Target, a carboxymuconolactone decarboxylase family protein: MVPLPEPYRRFQEEYAQVWRAYDALGSAAHGAGPLDERSRALVKLGIAIGAQHEGAVHSHVRKALDAGVSKDEIRHAALLAVTTLGFPAMMAALTWVEDMLK

Starting binder, an 88-residue minibinder: MSPREEFRLALAEVAREMGEEEFERFVEEFAREAGAELSEKERRVLRRLARRFHRAVARGSGAEALEEARRAAIQIYTLILDYQQWKH

Backbone model:
């Protein structure tokens, strides 16, 4: 059997109301303003990089590609982190970005 | 061992036990059972990633084959799990 993190699926089933509310909040934030899909995808990628969450960076690289953001633009988003997050954190983000681009 | 590495190793075990088309169907069914709600375009991406993974595993343990298998597994994992967690 291929393992997946079991807690996430149990959470969705056992706390469906919380999960649905979280999803609704995300949809509301997504649609609340005028950013187009491409700009929104880059902003979300930058937030994921700032949070230093590997899975979030992987996910938002995928979404940025789907929105038409180029591979070089995605790499540049990671590089831009260096002056705020520092070099080691920027390198971590770039590594996670590269997981998704090759 | 990280969850992504555990996933890759387990997926490789399955890939070695079946042909490429059967493996593609396995991965699609696995995504469905895990609760991943994928568009038709995303399902096509998932099938492509499954083929890449199966082919990389079949090439064996050379450095390039292992790296290709690793990247494909991470991208499959992302569509099935991380996409749900980081949906917005």
């Amino acid at each position: 059997m291929v393992p997946l993190p079991e807690p996430y699926r149990r959470f969705q089933e056992e706390y469906a109301q919380v999960w649905r509310a979280y999803d609704a909040l995300g949809s509301a934030a997504h649609g609340a303003g005028p950013l187009d899909e491409r700009s929104r995808a880059l902003v979300k990628l930058g937030i994921a990089i700032g949070a230093q969450h590997e899975g979030a960076v992987h996910s938002h690289v995928r979404k940025a590609l789907d929105a038409g953001v180029s591979k070089d633009e995605i790499r540049h988003a990671a590089l831009l982190a260096v002056t705020t997050l520092g070099f080691p954190a920027m390198m971590a983000a770039l590594t996670w970005v590269e997981d998704m681009l090759k | 061992m990280s969850p992504r590495e555990e996933f890759r190793l387990a997926l490789a075990e399955v890939a070695r036990e079946m042909g490429e088309e059967e493996f593609e169907r396995f991965v699609e069914e696995f995504a469905r059972e895990a609760g991943a709600e994928l568009s038709e375009k995303e399902r096509r991406v998932l099938r492509r990633l499954a083929r890449r993974f199966h082919r990389a595993v079949a090439r064996g343990s050379g450095a390039e084959a292992l790296e290709e298998a690793r990247r494909a597994a991470i991208q499959i994992y992302t569509l099935i799990l991380d996409y749900q967690q980081w949906k917005h």

The site included the target's largely nonpolar N-terminal stretch (V2 to Y8), a helical patch around D23, the segment from H53 to D66, and the C-terminal residues D99, M100 and K102. The binder made most of its contacts through its fourth helix and the short tail after it. All structures and binding effects here were computed, and would need experiments to confirm them. Each design was made from, and compared with, the best one so far, called the template.

## Design 1: F26V

Predicted binding after F26V was on par with that of the template, initially the starting binder. In helix 2, F26 had rested against target V2, whereas the smaller valine kept no steady contact. The pose shifted, taking binder F7 and A10 off V2 too. New contacts, including a salt bridge from binder R70 to target E54, may have compensated.

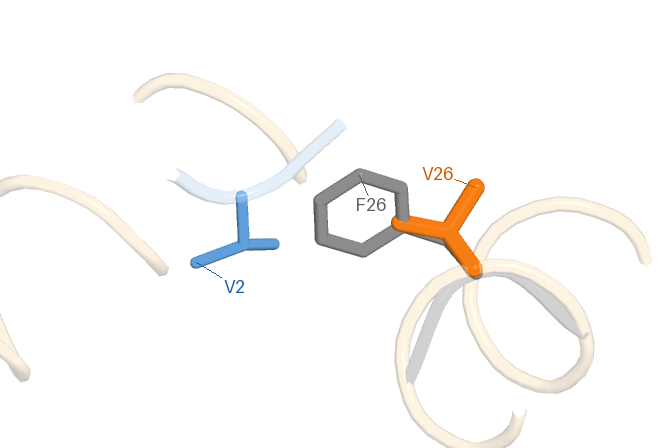
F26V near target V2, with the old binder laid onto the new pose, the old side chain in gray, the new in orange and target residues in blue. Here and below, any dashes link polar atoms that lie close in one sampled model; the text goes by what most predictions agree on, which may be fewer bonds.

## Design 2: R4D

Once R4D was made, the modelled interaction was about as strong as before. The helix 1 arginine had formed a salt bridge with target E54, which aspartate could not replace. Binder Y83 also lost its contacts with target R62, K63 and D66. Neither loss appeared to cost much.

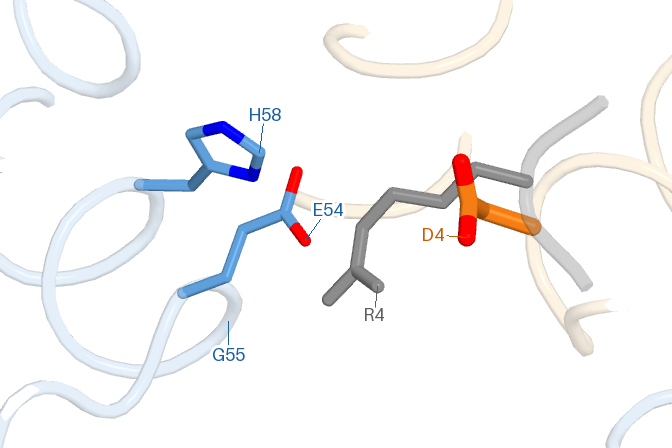
R4D beside target E54, G55 and H58.

## Design 3: H88S

Swapped into the template, H88S did not appreciably alter predicted binding. The terminal histidine had hydrogen-bonded to target D23, S27 and, through its backbone, K44; serine lay against target H30 instead. Binder Y83 again lost contacts, but E42 gained a salt bridge to target R62 and D82 a hydrogen bond to target S59, perhaps balancing the losses.

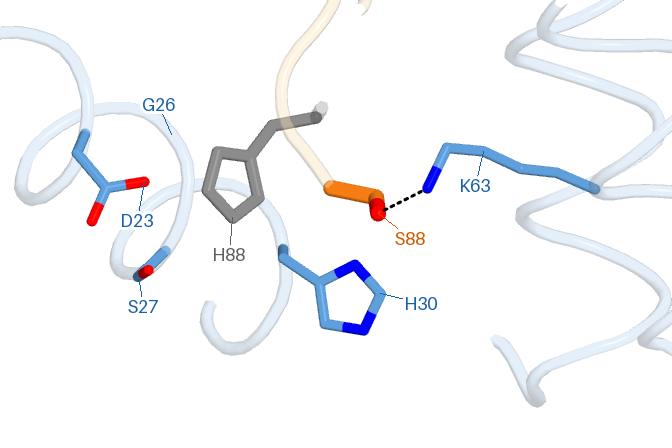
H88S with target D23, G26, S27, H30 and K63.

## Design 4: T78Y/Q85V/W86N

Computed binding by the T78Y/Q85V/W86N variant trailed that of the template. In helix 4, T78 had touched target H58, S59 and M100, Q85 had met target Y8, and W86 had covered target H53, G55, A56 and S59. The variant could not be placed reliably. Crowding at 78 or loss of the ring at 86 was plausible, but no single mutation could be blamed.

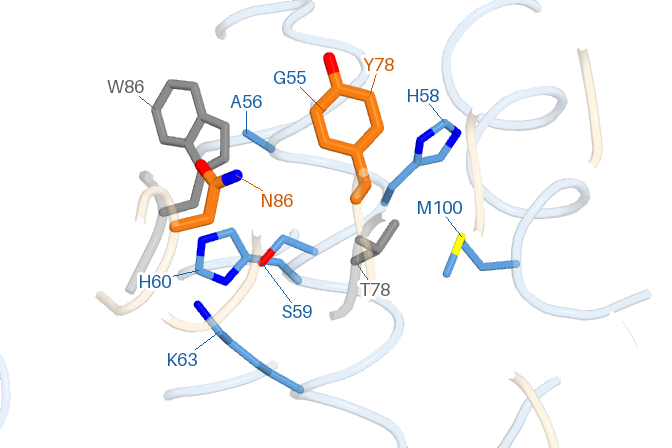
W86N and T78Y among target G55, A56, H58, S59 and M100.

## Design 5: E33Y/R71D/W86E

Given E33Y/R71D/W86E, predicted binding dropped sharply. Binder E33 had made no steady contact, R71 had sat against the like-charged target K102, and W86 had covered the patch around target G55. No dependable pose emerged. Burying a charge at 86 may have been costly, though the mutations' effects could not be separated.

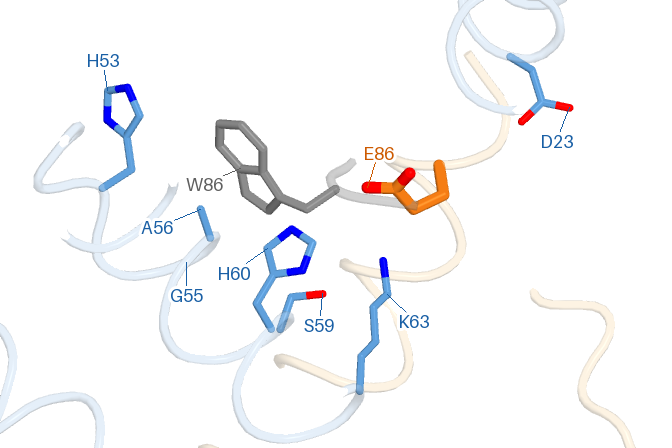
W86E, with the variant laid onto the template's pose, near target H53, G55, A56 and S59.

## Design 6: F7S

For F7S, the prediction was essentially unchanged binding. The helix 1 phenylalanine had leaned on target V2, while serine only grazed target P3. This suggested that a large nonpolar side chain at 7 was dispensable.

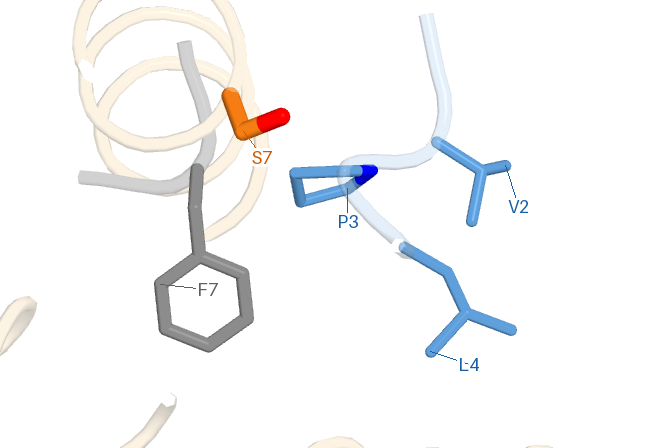
F7S beside target V2, P3 and L4.

## Design 7: F30I/T78F/W86T

Modelled binding after F30I/T78F/W86T was worse than the template's. Binder F30 had contacted target V2 and L4, while T78 and W86 had both met the helix bearing target S59. The new pose was too uncertain to read. As in design 4, an aromatic ring at 78 came with a small residue at 86, and either could have hurt.

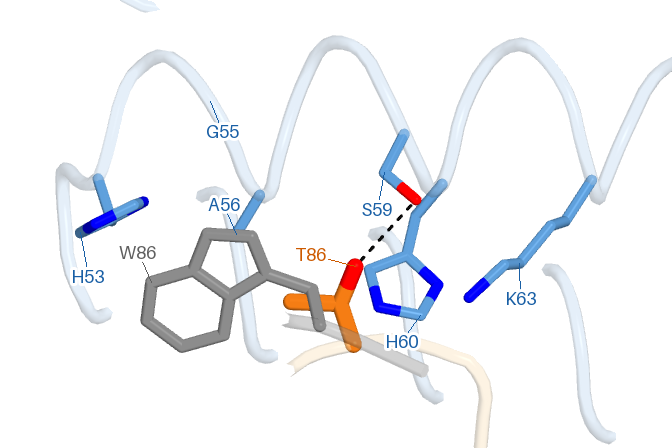
W86T with target H53, G55, A56 and S59.

## Design 8: I74Q

Once I74Q was made, the predicted interaction was severely undermined. In helix 4, I74 had nestled against target H58 and D99. The variant had no trustworthy pose, but a likely explanation was that this spot needed a nonpolar side chain, since an amide is costly to shield from water without hydrogen-bond partners.

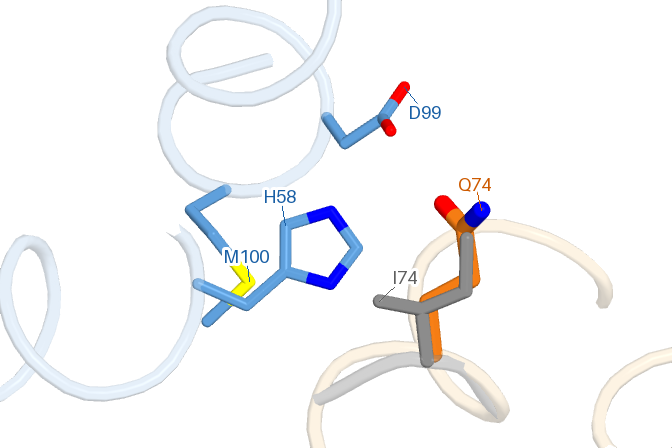
I74Q beside target H58, D99 and M100.

## Design 9: F7L/F30I/R71K

Introduced together, F7L/F30I/R71K left computed binding about the same. The pose shifted, putting L7 against target P3 and L4, and I30 against P3; both phenylalanines had touched target V2. K71 formed a salt bridge with target D99 in place of arginine's close approach to target K102. The rearrangement brought no clear net gain, and the starting binder remained the template.

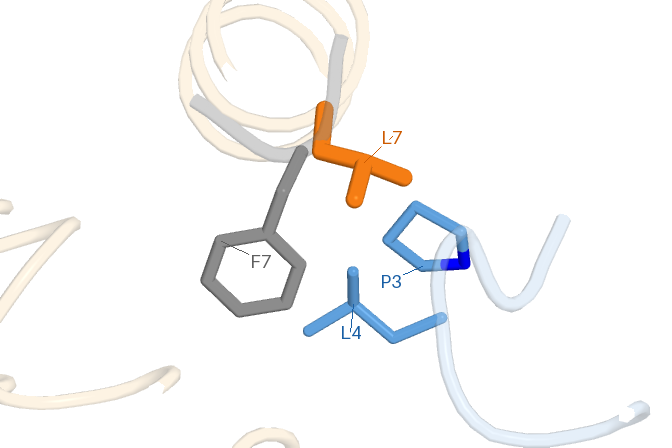
F7L near target P3 and L4, with the old binder laid onto the new pose.

## Design 10: I74K

Predicted binding by the I74K variant fell short of the template's. No reliable pose showed what replaced isoleucine's contacts with target H58 and D99. The penalty was smaller than with glutamine, perhaps because lysine offered a longer hydrocarbon stem and a charge complementary to D99.

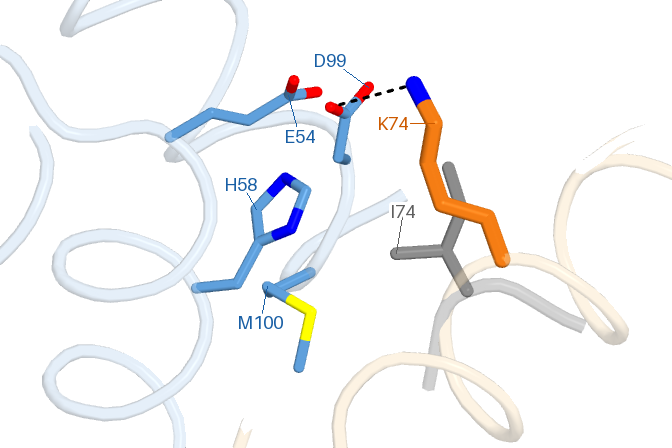
I74K with target E54, H58, D99 and M100.

## Design 11: F30L

With F30L, predicted binding rose. Leucine in helix 2 touched target V2 and L4 just as phenylalanine had, and binder Q84 gained a contact with target Y8. Leucine may have fitted these aliphatic partners more comfortably, though the local contacts did not explain the gain. This design became the template.

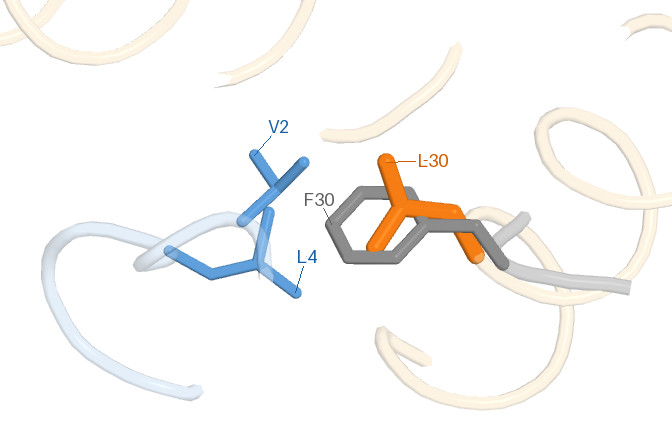
F30L beside target V2 and L4.

## Design 12: W86Y

The computed verdict on W86Y was binding comparable to the template's. Tyrosine kept the contacts with target G55 and A56 and the backbone hydrogen bond to target K63, but lost those with H53 and S59. A smaller aromatic ring apparently covered enough of the patch. The template retained W86.

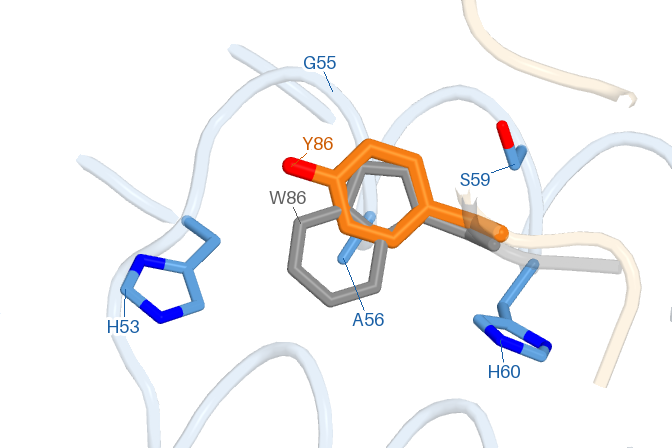
W86Y with target H53, G55, A56, S59 and H60.

## Design 13: I74D

Predicted binding after I74D was far worse than the template's, and the binder could not be positioned with confidence. Where isoleucine had met target H58 and D99, aspartate would remove nonpolar surface and probably repel D99.

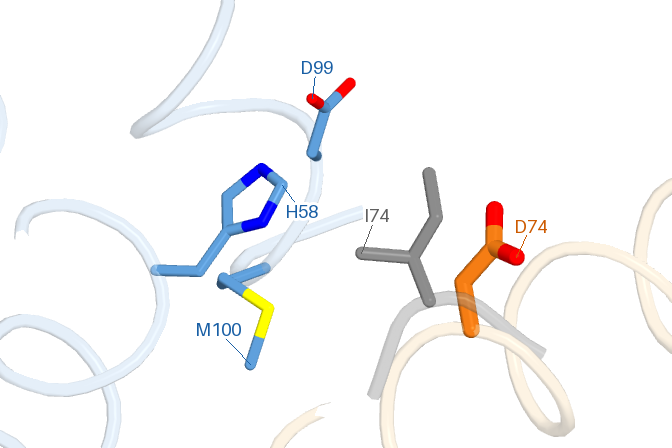
I74D near target H58, D99 and M100.

## Design 14: Y83D

Once Y83D was made, the modelled interaction was strengthened. In helix 4, tyrosine had lain against target S59, R62 and K63 and hydrogen-bonded to D66. Aspartate instead hydrogen-bonded to S59 and formed a salt bridge with R62, so an acid seemed to suit this basic patch. Binder K41 and E42 also gained salt bridges to target D66 and R62, respectively. Y83D joined F30L in the template.

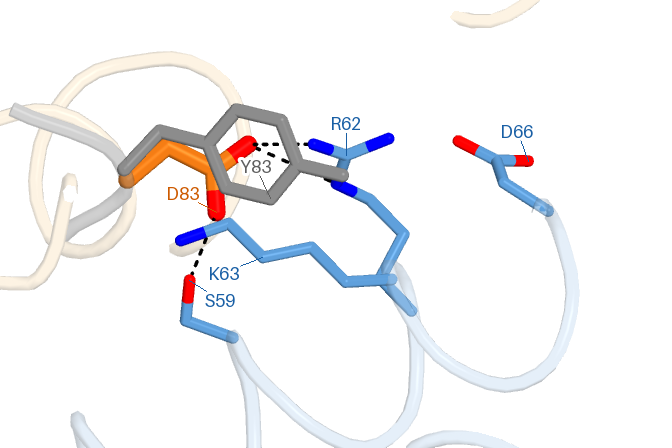
Y83D among target S59, R62, K63 and D66.

## Design 15: Q75M

Swapped into the template, Q75M impaired predicted binding. Methionine kept this helix 4 position's contact with target M100 but lost glutamine's hydrogen bonds to the backbone of target D99 and K102. Those bonds probably helped hold the target's C-terminus.

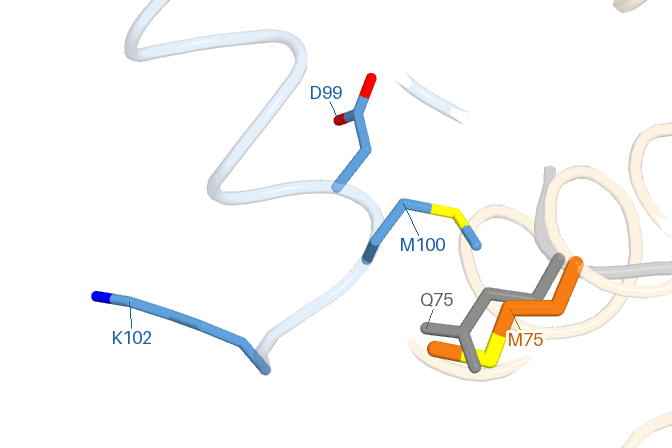
Q75M beside target D99, M100 and K102.

## Design 16: L79A

Computed binding by the L79A variant lagged behind the template's. The helix 4 leucine had pressed against target R62, while alanine made no steady contact. The salt bridges from binder K41 and E42 also disappeared, suggesting that leucine's bulk supported the charged network around R62.

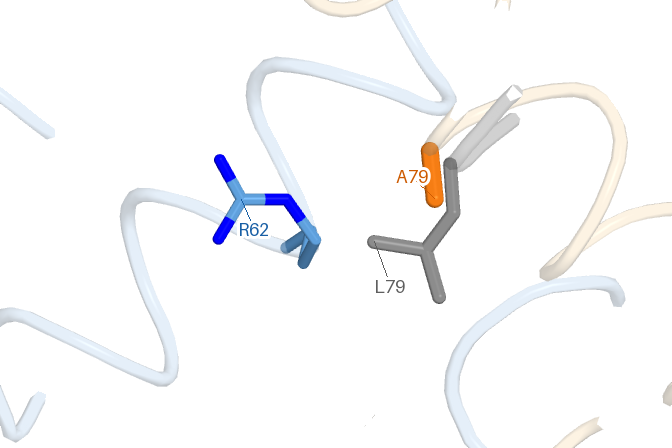
L79A next to target R62.

## Design 17: F7Y/V45E/Q85Y

Given F7Y/V45E/Q85Y, predicted binding increased. Y7 kept the contacts with target V2 and L4, and position 45 had no steady contact before or after. Y85 stayed against target Y8, giving up a hydrogen bond but supplying an aromatic ring. Binder Y77 and I80 gained contacts with target L4, while K41 lost its salt bridge. Closer packing along the target's N-terminus may have helped, but no mutation could be credited alone. All three entered the template.

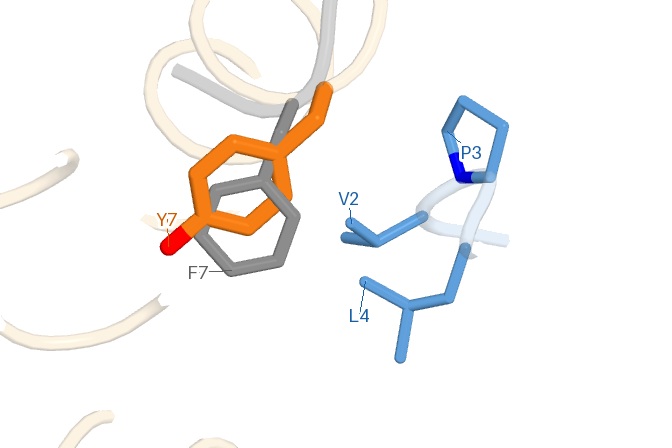
F7Y near target V2, P3 and L4.

## Design 18: W86E

For W86E alone, the prediction was weaker binding than the template's. Glutamate still touched target A56 and S59 and added a hydrogen bond to target H60, but lost tryptophan's contacts with H53 and G55. Since tyrosine had been tolerated, losing aromatic cover over G55 or introducing a charge was the likely cost.

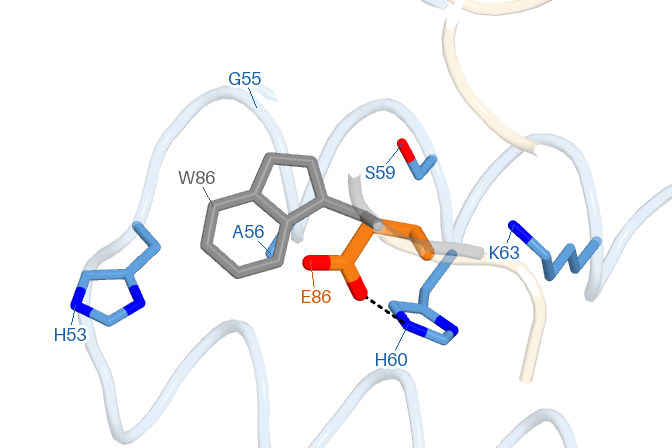
W86E among target H53, G55, A56, S59, H60 and K63.

## Design 19: R52P

Modelled binding after R52P was far worse than the template's. Arginine had hydrogen-bonded to the backbone of target K102, whereas proline made no steady contact. Binder Y77, I80 and L81 also came away from target L4. Proline lacks a backbone amide hydrogen, so it may have distorted helix 3 and disturbed the wider interface.

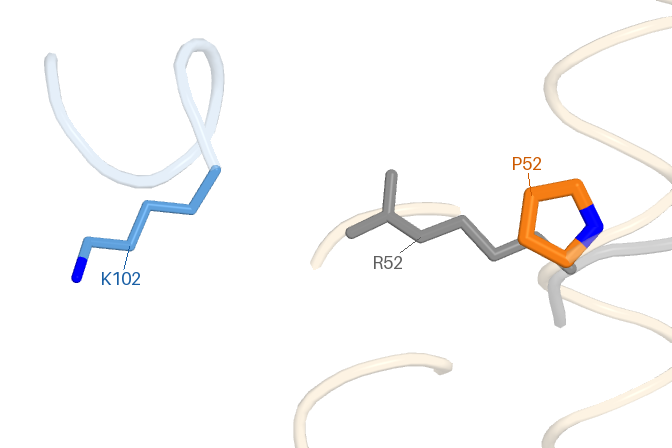
R52P beside target K102.

## Best design

Design 17, carrying F7Y/F30L/V45E/Y83D/Q85Y, ranked highest, with a confidently modelled interface and predicted binding far better than the starting binder's.

Its sequence: MSPREEYRLALAEVAREMGEEEFERFVEELAREAGAELSEKERRELRRLARRFHRAVARGSGAEALEEARRAAIQIYTLILDDQYWKH

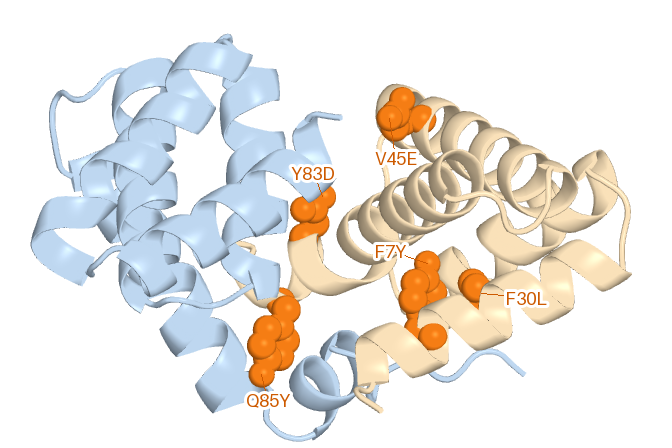
The whole final complex, with the target pale blue, the binder pale orange and side chains that differ from the start as orange spheres.

## What the target wants from a binder

The predictions favored an interface carried by helix 4. They preferred nonpolar isoleucine at 74 against target H58 and D99, a hydrogen-bonding glutamine at 75 for the target's C-terminal backbone, leucine's bulk at 79 and an acid at 83 for target R62, and an aromatic ring at 86 over target G55 and A56. Elsewhere, they favored leucine at 30 against target V2 and L4. Y7, E45 and Y85 were supported only as a set, while binder positions 4, 7, 26 and 88 tolerated the substitutions tried.

The predictions argued against polar or charged residues at binder position 74, methionine at 75, alanine at 79, glutamate at 86 and proline in place of R52. Designs combining an aromatic ring at 78 with a small polar residue at 86 were also disfavored.